# An antibody Fv against CobS, mutant by mutant

Our starting design is an antibody Fv set against cobaltochelatase subunit CobS, with loops from both chains meeting a largely helical surface.

The target, possibly one domain of the protein: MIKVAALTRKGFIAGDISSVMSPRTVIHWAENSQIFKDVGYSFRVTFLNKCDDVEKNTIAEYYQRCFGEDLPESLINIQI

The starting design: VH: QVQLQESGAEVMKPGASVKISCKATGYTFTDYDMEWVKQRPGHGLEWIGEIIVVVGKTYYNEKFKGKATFTADTSSNTAYMQLSSLTSEDSAVYYCARDRHVLDYWGQGTTLTVSS VL: DIELTQSPATLSVTPGDSVSLSCRASQSIESYLHWYQQKSHESPRLLIKYAKVLQSGIPSRFSGSGSGTDFTLSINSVETEDFGMYFCQQDYSTPITFGGGTKLEIK

Here is the predicted structure of the unmutated complex.
Amino acid sequence: MIKVAALTRKGFIAGDISSVMSPRTVIHWAENSQIFKDVGYSFRVTFLNKCDDVEKNTIAEYYQRCFGEDLPESLINIQI
Amino acid sequence: QVQLQESGAEVMKPGASVKISCKATGYTFTDYDMEWVKQRPGHGLEWIGEIIVVVGKTYYNEKFKGKATFTADTSSNTAYMQLSSLTSEDSAVYYCARDRHVLDYWGQGTTLTVSS
Amino acid sequence: DIELTQSPATLSVTPGDSVSLSCRASQSIESYLHWYQQKSHESPRLLIKYAKVLQSGIPSRFSGSGSGTDFTLSINSVETEDFGMYFCQQDYSTPITFGGGTKLEIK
């Protein structure tokens, strides 16, 4: 989780994304992961869903790089 | 386009309960969190808490635990805050605000007056 | 709880002046500080996010700087529509907290 937050910070500084995971967000993600028993789903509902649509693939790639799993939105050309 | 429409002003007696609504339009309601903020003259802005709309998970400022209760109705795109056991200290303007990692859109505010 | 202290409490200026508003945190909040404007009888409006990033639709005369504990909102050439209250806010940690505000008023 901390590595994903660091990647969002780097992406924000580089101008690639407009959202950054705060310590508060990381704590919420960790708590929700325990409640829902699904780290990827909890990342989506805690952080990714609130990001700009055009940035979601980039942010989902940060998750995949750290956890080795795809998120539903990293697979989506299916959209909402 | 994004709009948060709160319910109208309320005048209540001490000991009563009130439920303030916040209807969201112009965005996907379940994608974002909803924050609640209290404003009194001379006391600034106080964060009451938040709800993760899609799952109904709530977080409360300890100062408001037991005072405020958040719910959301995804079929009507409306968030609710109930305030219980009202006292004169609860007289304030109450805002809902959309959390898109920052509080980017705010409701117009609901004025609550609690008087005996 | 992280306390945010804004100064000055009131700043009286003439349109066209340039001003700076201060926000100090009781501990490091890195760059997780946001600025809001609230005009009389209105709800707050987001101006600056993450200390330095201008929100979409906000005039470029607004800018933000700082990190850690010391933050500044700057307005270059104040316009008549800029008078009102300015609040800083942190979401580094729970609970979310706001500064006490700076009133920008016409001299």
């Amino acid at each position: 989780m901390i590595k994903v937050a660091a990647l969002t910070r780097k992406g924000f500084i580089a101008g690639d994304i407009s959202s950054v995971m705060s310590p508060r967000t990381v704590i919420h993600w960790a708590e929700n992961s325990q409640i829902f028993k699904d780290v990827g789903y909890s990342f989506r509902v805690t952080f990714l869903n609130k990001c700009d649509d055009v940035e979601k693939n980039t942010i989902a790639e940060y998750y995949q790089r750290c956890f080795g799993e795809d998120l539903p939105e990293s697979l989506i050309n299916i959209q909402i | 386009q994004v709009q948060l429409q709160e319910s109208g002003a309320e005048v209540m007696k001490p000991g009563a309960s009130v439920k303030i609504s916040c209807k969201a339009t112009g965005y996907t309601f379940t994608d974002y969190d909803m924050e609640w903020v209290k404003q009194r003259p001379g006391h600034g802005l106080e964060w009451i808490g938040e709800i993760i709309v899609v799952v109904g998970k709530t977080y409360y400022n300890e100062k408001f635990k037991g005072k405020a209760t958040f719910t959301a109705d995804t079929s009507s795109n409306t968030a609710y805050m109930q305030l219980s056991s009202l006292t004169s200290e609860d007289s304030a303007v109450y805002y809902c605000a959309r959390d898109r990692h920052v509080l980017d859109y705010w409701g117009q505010g609901t004025t609550l007056t609690v008087s005996s | 709880d992280i306390e945010l202290t804004q100064s000055p409490a009131t700043l009286s200026v003439t349109p066209g002046d340039s001003v700076s508003l201060s926000c100090r945190a009781s501990q490091s909040i890195e760059s997780y500080l946001h600025w809001y404007q609230q005009k009389s009888h209105e709800s707050p409006r987001l101006l600056i996010k993450y200390a330095k990033v201008l929100q979409s639709g906000i005039p470029s005369r607004f800018s933000g700087s700082g990190s850690g504990t010391d933050f500044t909102l700057s307005i270059n050439s104040v316009e008549t529509e800029d008078f009102g209250m300015y609040f800083c806010q942190q979401d580094y940690s729970t609970p979310i907290t706001f500064g006490g505000g700076t009133k920008l008023e016409i001299k």

Binder residues carry H: or L: for the heavy or light chain, while target residues have no prefix, and numbering runs sequentially along each chain. All structures and binding effects here come from computation, not experiment.

The heavy chain reaches the target's R24 and K50 and the helical residues from H28 to V45. The light chain covers R9, F12 and the loop running from S19 to P23. We compare each mutant with the best so far, the working design.

## 1. H:R100S

H:R100, in CDR-H3, forms a salt bridge with D52. Serine is predicted to boost binding, and this becomes the working design. The new side chain only brushes S19 and K50. Perhaps removing a positive charge near K50 outweighs the lost bridge.

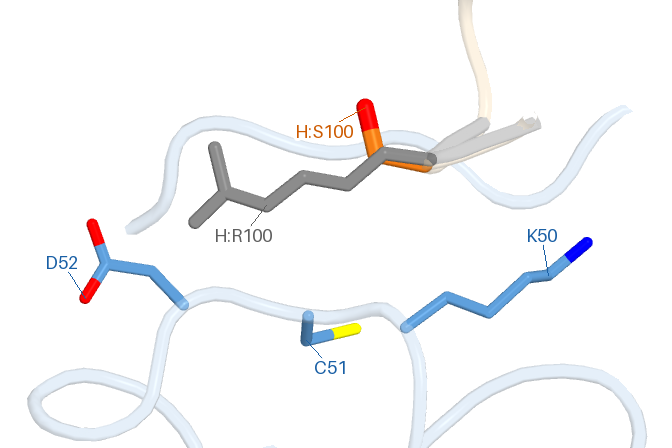
H:R100S beside K50, C51 and D52, with the old side chain gray, the new one orange and target residues blue. The close-ups each come from a single predicted structure, whose polar contacts are dashed; the description keeps to bonds found in a majority of the models.

## 2. H:Y59L

In CDR-H2, H:Y59 rests against H28 and hydrogen-bonds to N32. Predicted binding is about the same with leucine, so tyrosine stays. Leucine keeps the H28 contact, while H:K57 takes up a bond to N32 and L:D91 pairs with R24, possibly compensating.

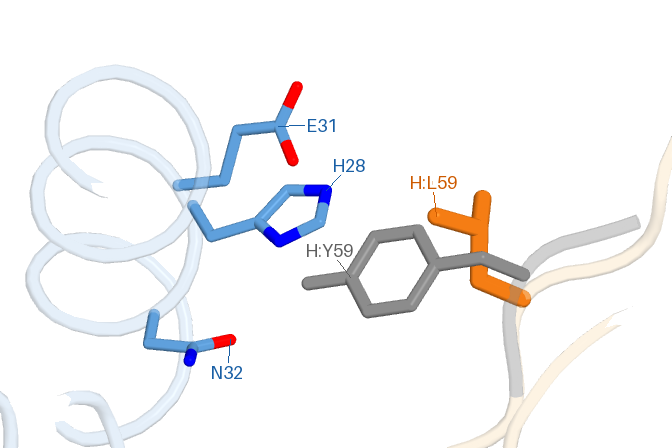
H:Y59L with H28, E31 and N32.

## 3. H:Y59's light-chain counterpart in this study is left aside: L:Y92N

L:Y92, in CDR-L3, lies against P23 and makes a backbone-to-backbone hydrogen bond with R24. The model finds little difference, and we keep tyrosine. Asparagine preserves both interactions, suggesting that the ring is dispensable.

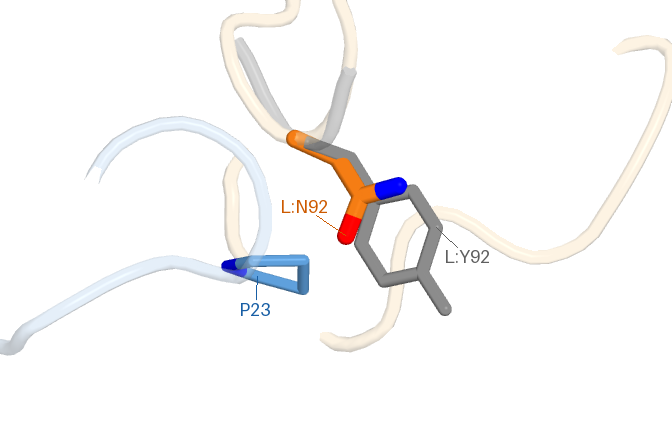
L:Y92N with P23.

## 4. H:I52F + L:E30K + L:T94K

H:I52 grazes N32 and V45, L:T94 grazes R24 and H28, and L:E30 has no steady contact in the working design. This mutant is far less likely to bind, by the model, and is dropped. It cannot be placed reliably on the target. Lysine near R24 or crowding by phenylalanine could be responsible, but we cannot separate the mutations.

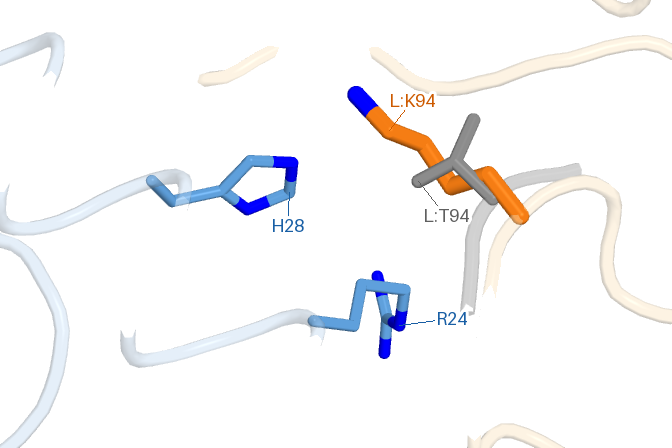
L:T94K with R24 and H28.

## 5. H:E50R

H:E50, in CDR-H2, makes a salt bridge with R24. Reversing its charge is predicted to diminish binding, so glutamate remains. The arginine hydrogen-bonds to H28 but sits close to R24 and K50. Repulsion probably adds to the loss of the bridge, even though L:D91 now pairs with R24.

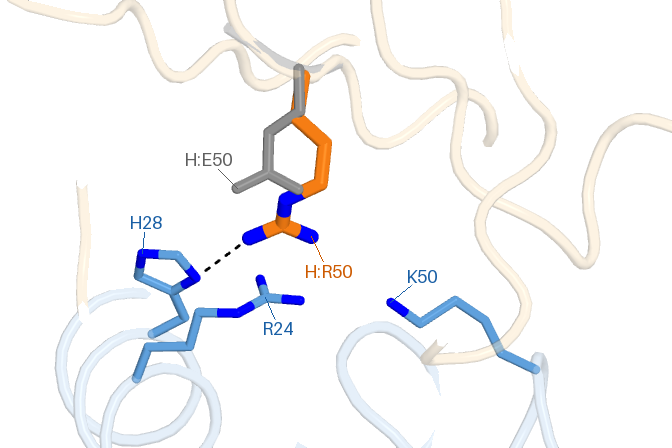
H:E50R with R24, H28 and K50.

## 6. H:E50I + H:Y59H + L:Y92W

Here the original residues supply the R24 salt bridge, the H28 and N32 contacts, and the P23 and R24 backbone contacts, respectively. Predicted binding falls sharply, and we discard the mutant. No dependable bound structure emerges. Losing the acid at H:50 is a plausible cause, though either ring substitution may contribute.

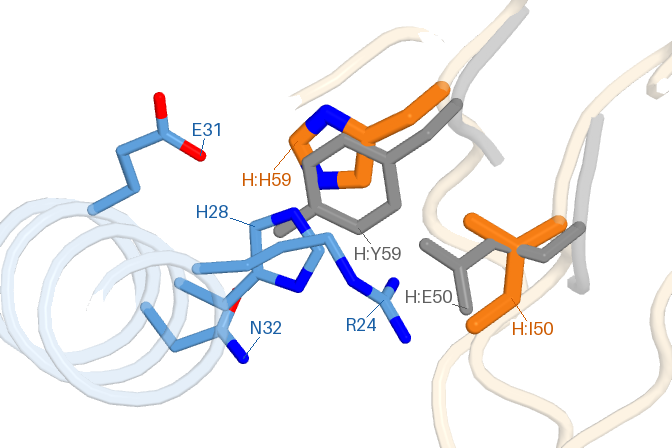
H:Y59H + H:E50I with R24, H28, E31 and N32.

## 7. L:Y50D

L:Y50, in CDR-L2, nestles against F12, S19 and V20 and hydrogen-bonds to the V20 backbone. With aspartate, the model makes binding less likely, so tyrosine is retained. The short acid only skims F12 and S18. It seems too small and polar to cover this patch, despite a salt bridge gained between L:E30 and R9.

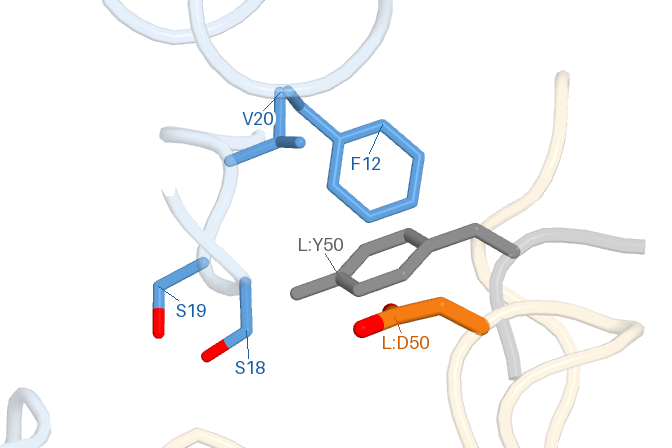
L:Y50D with F12, S18, S19 and V20.

## 8. H:D33S

H:D33, in CDR-H1, presses against K50 and forms a salt bridge with it. The serine mutant is more likely to bind, by the model, and becomes the working design. Serine hydrogen-bonds to K50. The contacts alone don't explain the gain, though a neutral side chain may be easier to bury near the acidic H:E50 and H:D99.

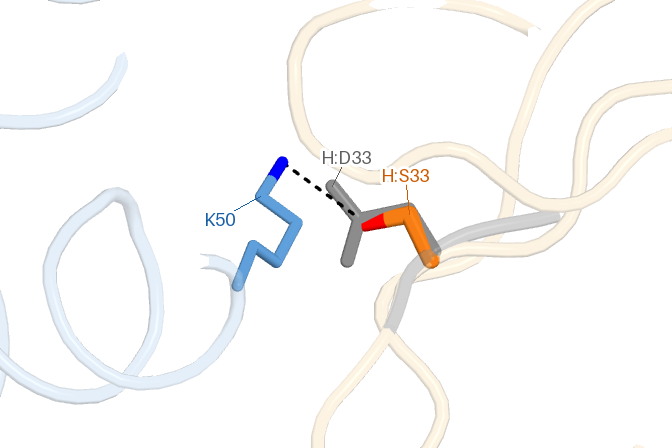
H:D33S with K50.

## 9. L:Y32T

L:Y32, in CDR-L1, stretches along V20, M21, S22 and P23 and hydrogen-bonds to the M21 backbone. Threonine is predicted to diminish binding and is not kept. It makes only a glancing contact with S22, so lost loop coverage is the likely cost. Elsewhere, H:D99 and L:D91 gain salt bridges to R24, while H:D31 loses one to K56.

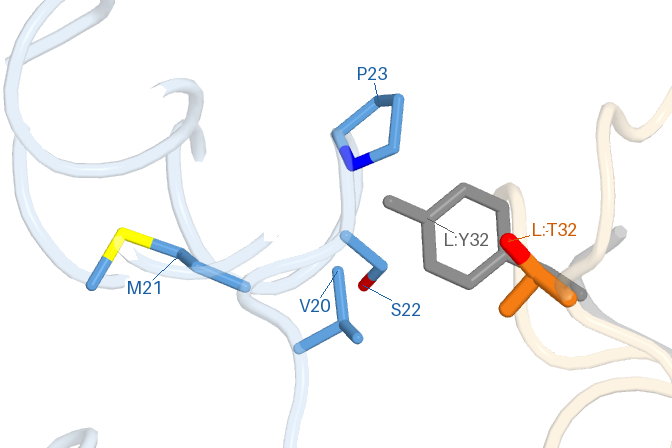
L:Y32T with V20, M21, S22 and P23.

## 10. L:K49S

The framework residue L:K49 just reaches S18. Serine leaves predicted binding essentially unchanged, and lysine stays. The shorter side chain has no steady target contact, suggesting that the touch on S18 adds little.

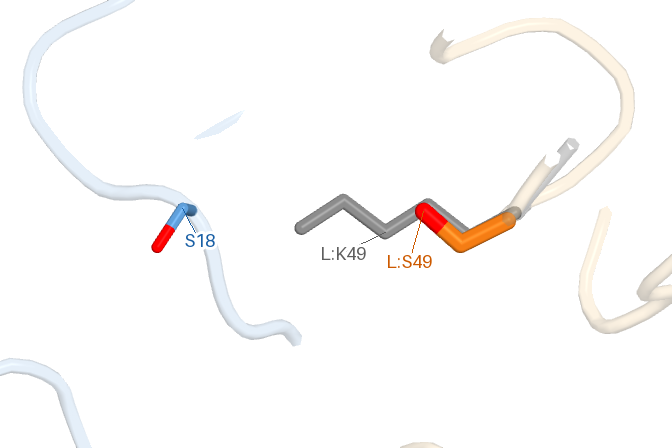
L:K49S with S18.

## 11. H:Y59F + H:S100Q + L:Y50W

H:Y59 contacts H28 and N32, H:S100 brushes S19 and K50, and L:Y50 covers F12, S19 and V20. Together, the mutations are predicted to diminish binding greatly, and none is adopted.

Phenylalanine keeps H28 but loses the N32 bond, and glutamine bonds to the K50 backbone. Tryptophan covers the old patch plus S18, without the V20 hydrogen bond. The H:S33–K50 and H:D31–K56 links also go, while H:E50–H28 and H:D99–R24 form. Lost polar contacts may matter, but no single mutation can be blamed.

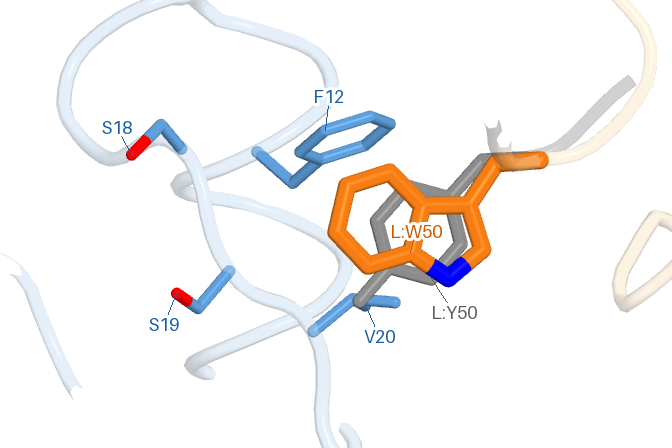
L:Y50W with F12, S18, S19 and V20.

## 12. L:T94D

In the working design, L:T94 of CDR-L3 hydrogen-bonds to R24. The model expects aspartate to boost binding, and we carry it forward. It lies against R24, forms a salt bridge with it and hydrogen-bonds to H28, while H:E50 gains a bridge to K50. An acid appears well matched to this basic site.

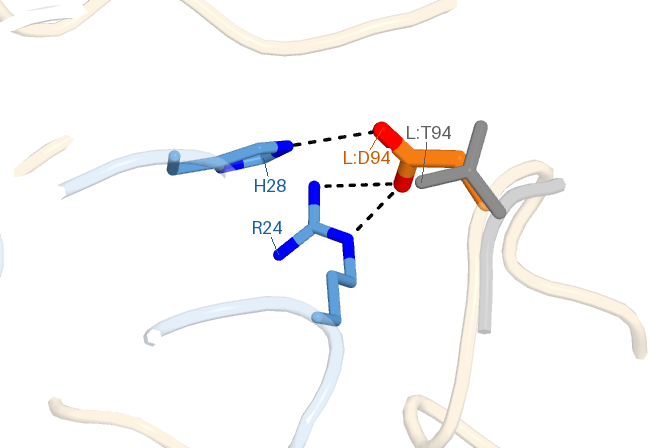
L:T94D with R24 and H28.

## 13. H:V55N + L:Y32F + L:S93A

H:V55 sits against F36 and Y41, L:Y32 lines the V20–P23 stretch, and L:S93 grazes R24. Predicted binding holds about level, so the working design stands. Asparagine hydrogen-bonds to Y41, and alanine still grazes R24. Phenylalanine covers the loop without bonding to M21, hinting that the ring matters more than the hydroxyl, although opposing effects could cancel.

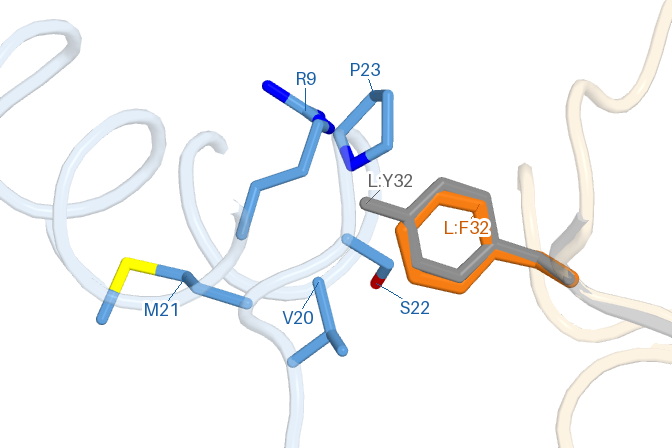
L:Y32F with R9, V20, M21, S22 and P23.

## 14. H:V55N + H:H101N + L:S31D

Again H:V55 starts against F36 and Y41. H:H101 fits against S19, F47 and K50 and bonds to the F47 backbone, while L:S31 has no steady contact. This combination is predicted to boost binding and becomes the working design.

H:N55 hydrogen-bonds to N32 and Y41 while touching F36, and H:N101 preserves the histidine's contacts. L:D31 forms a salt bridge with R9, and L:D91 gains a backbone hydrogen bond to S22. The added polar contacts probably help, but the credit belongs to the set.

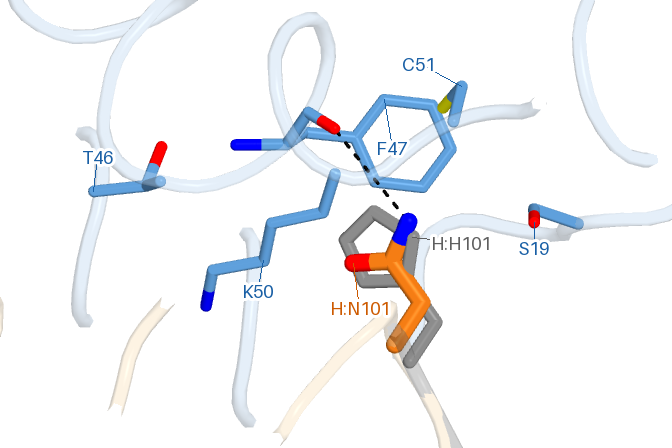
H:H101N with S19, T46, F47, K50 and C51.

## 15. L:K49H

We return to L:K49 and its light touch on S18. Histidine makes the design less likely to bind, by the model, and is rejected. It still grazes S18, but neighboring L:Y50 loses contact with S19, while H:Y59 gains a bond to the H28 backbone. Since serine was tolerated earlier, the ring may be disturbing L:Y50.

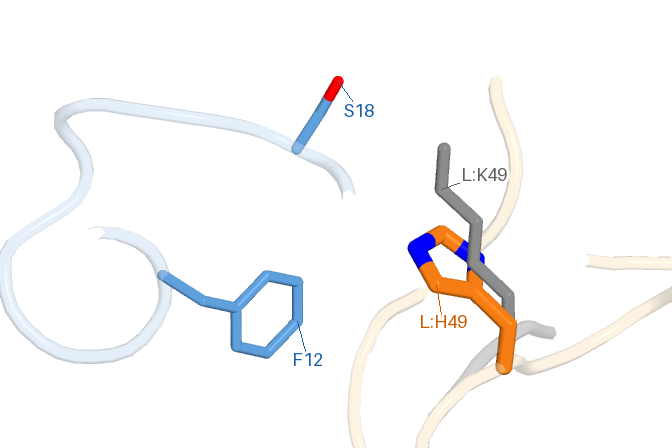
L:K49H with F12 and S18.

## 16. L:E30T

L:E30, in CDR-L1, now only skims R9. The model sees no real change in binding, and glutamate stays. Threonine skims R9 too. With L:D31 already engaging that arginine, this acid may be redundant.

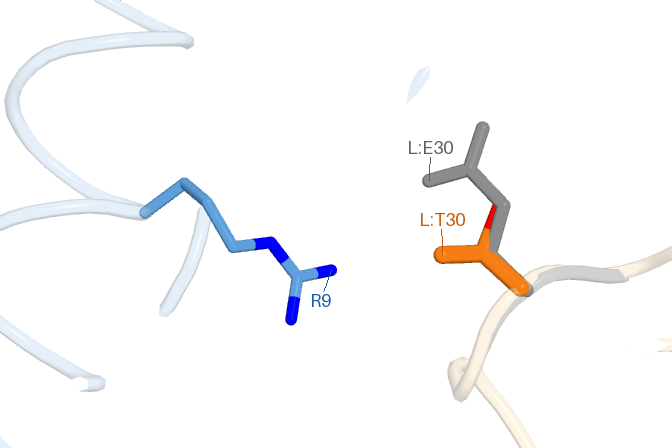
L:E30T with R9.

## 17. L:I29V + L:Y32N + L:D91N

L:I29 has no steady target contact. L:Y32 covers V20 through P23 and hydrogen-bonds to R9 and the M21 backbone, and L:D91 has its backbone bond to S22. The mutant is predicted to diminish binding and is set aside.

Valine stays out of contact and L:N91 keeps the S22 bond, but L:N32 only brushes V20 and S22. H:N101 loses S19 and L:Y50 loses its V20 bond, although L:E30 engages R9 and L:D31 meets F12. The missing ring is the likeliest cause, echoing L:Y32T, but it is not isolated here.

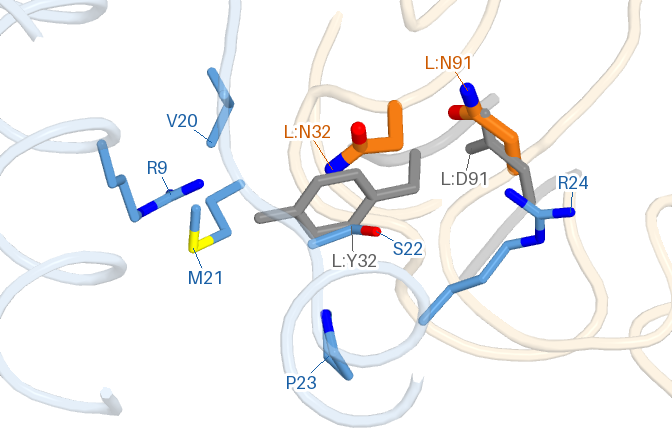
L:Y32N + L:D91N with R9, V20, M21, S22, P23 and R24.

## What this target wants

The best design overall is mutant 14, carrying H:D33S + H:V55N + H:R100S + H:H101N + L:S31D + L:T94D. Its interface is modelled with confidence, and it is predicted to bind far better than the start.

Its sequence: VH: QVQLQESGAEVMKPGASVKISCKATGYTFTDYSMEWVKQRPGHGLEWIGEIIVVNGKTYYNEKFKGKATFTADTSSNTAYMQLSSLTSEDSAVYYCARDSNVLDYWGQGTTLTVSS VL: DIELTQSPATLSVTPGDSVSLSCRASQSIEDYLHWYQQKSHESPRLLIKYAKVLQSGIPSRFSGSGSGTDFTLSINSVETEDFGMYFCQQDYSDPITFGGGTKLEIK

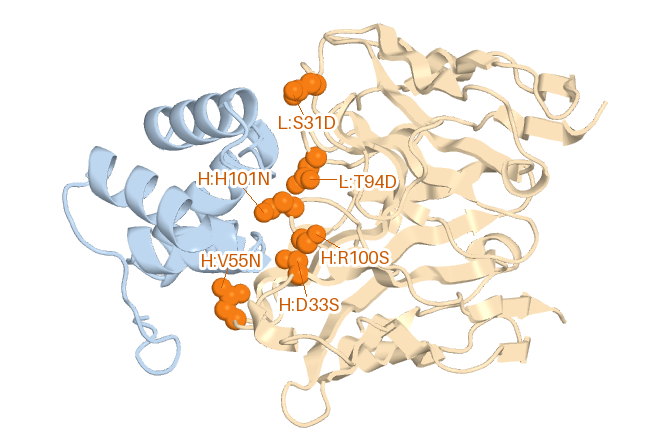
The whole final complex, with the target pale blue, the binder pale orange and side chains that differ from the start as orange spheres.

The predictions favor acids facing the target's basic residues: H:E50 and L:D94 at R24, joined by H:E35, and H:E50 and H:D99 at K50. L:D31 at R9 fits this pattern, though it was never tested alone. Not every salt bridge is worth keeping, since small, neutral serine is preferred at H:33 and H:100.

They also favor aromatic cover for F12 and the S19–P23 stretch, supplied by L:Y50 and L:Y32, whose hydroxyls can bond to exposed backbone. Asparagines at H:55 and H:101 suit the sites around Y41 and F47, on evidence from a combined mutant. H:59, L:92 and L:30 each tolerate a smaller residue.

What the predictions disfavor is positive charge beside R24 and K50, short side chains replacing L:Y32 or L:Y50, and histidine at L:49.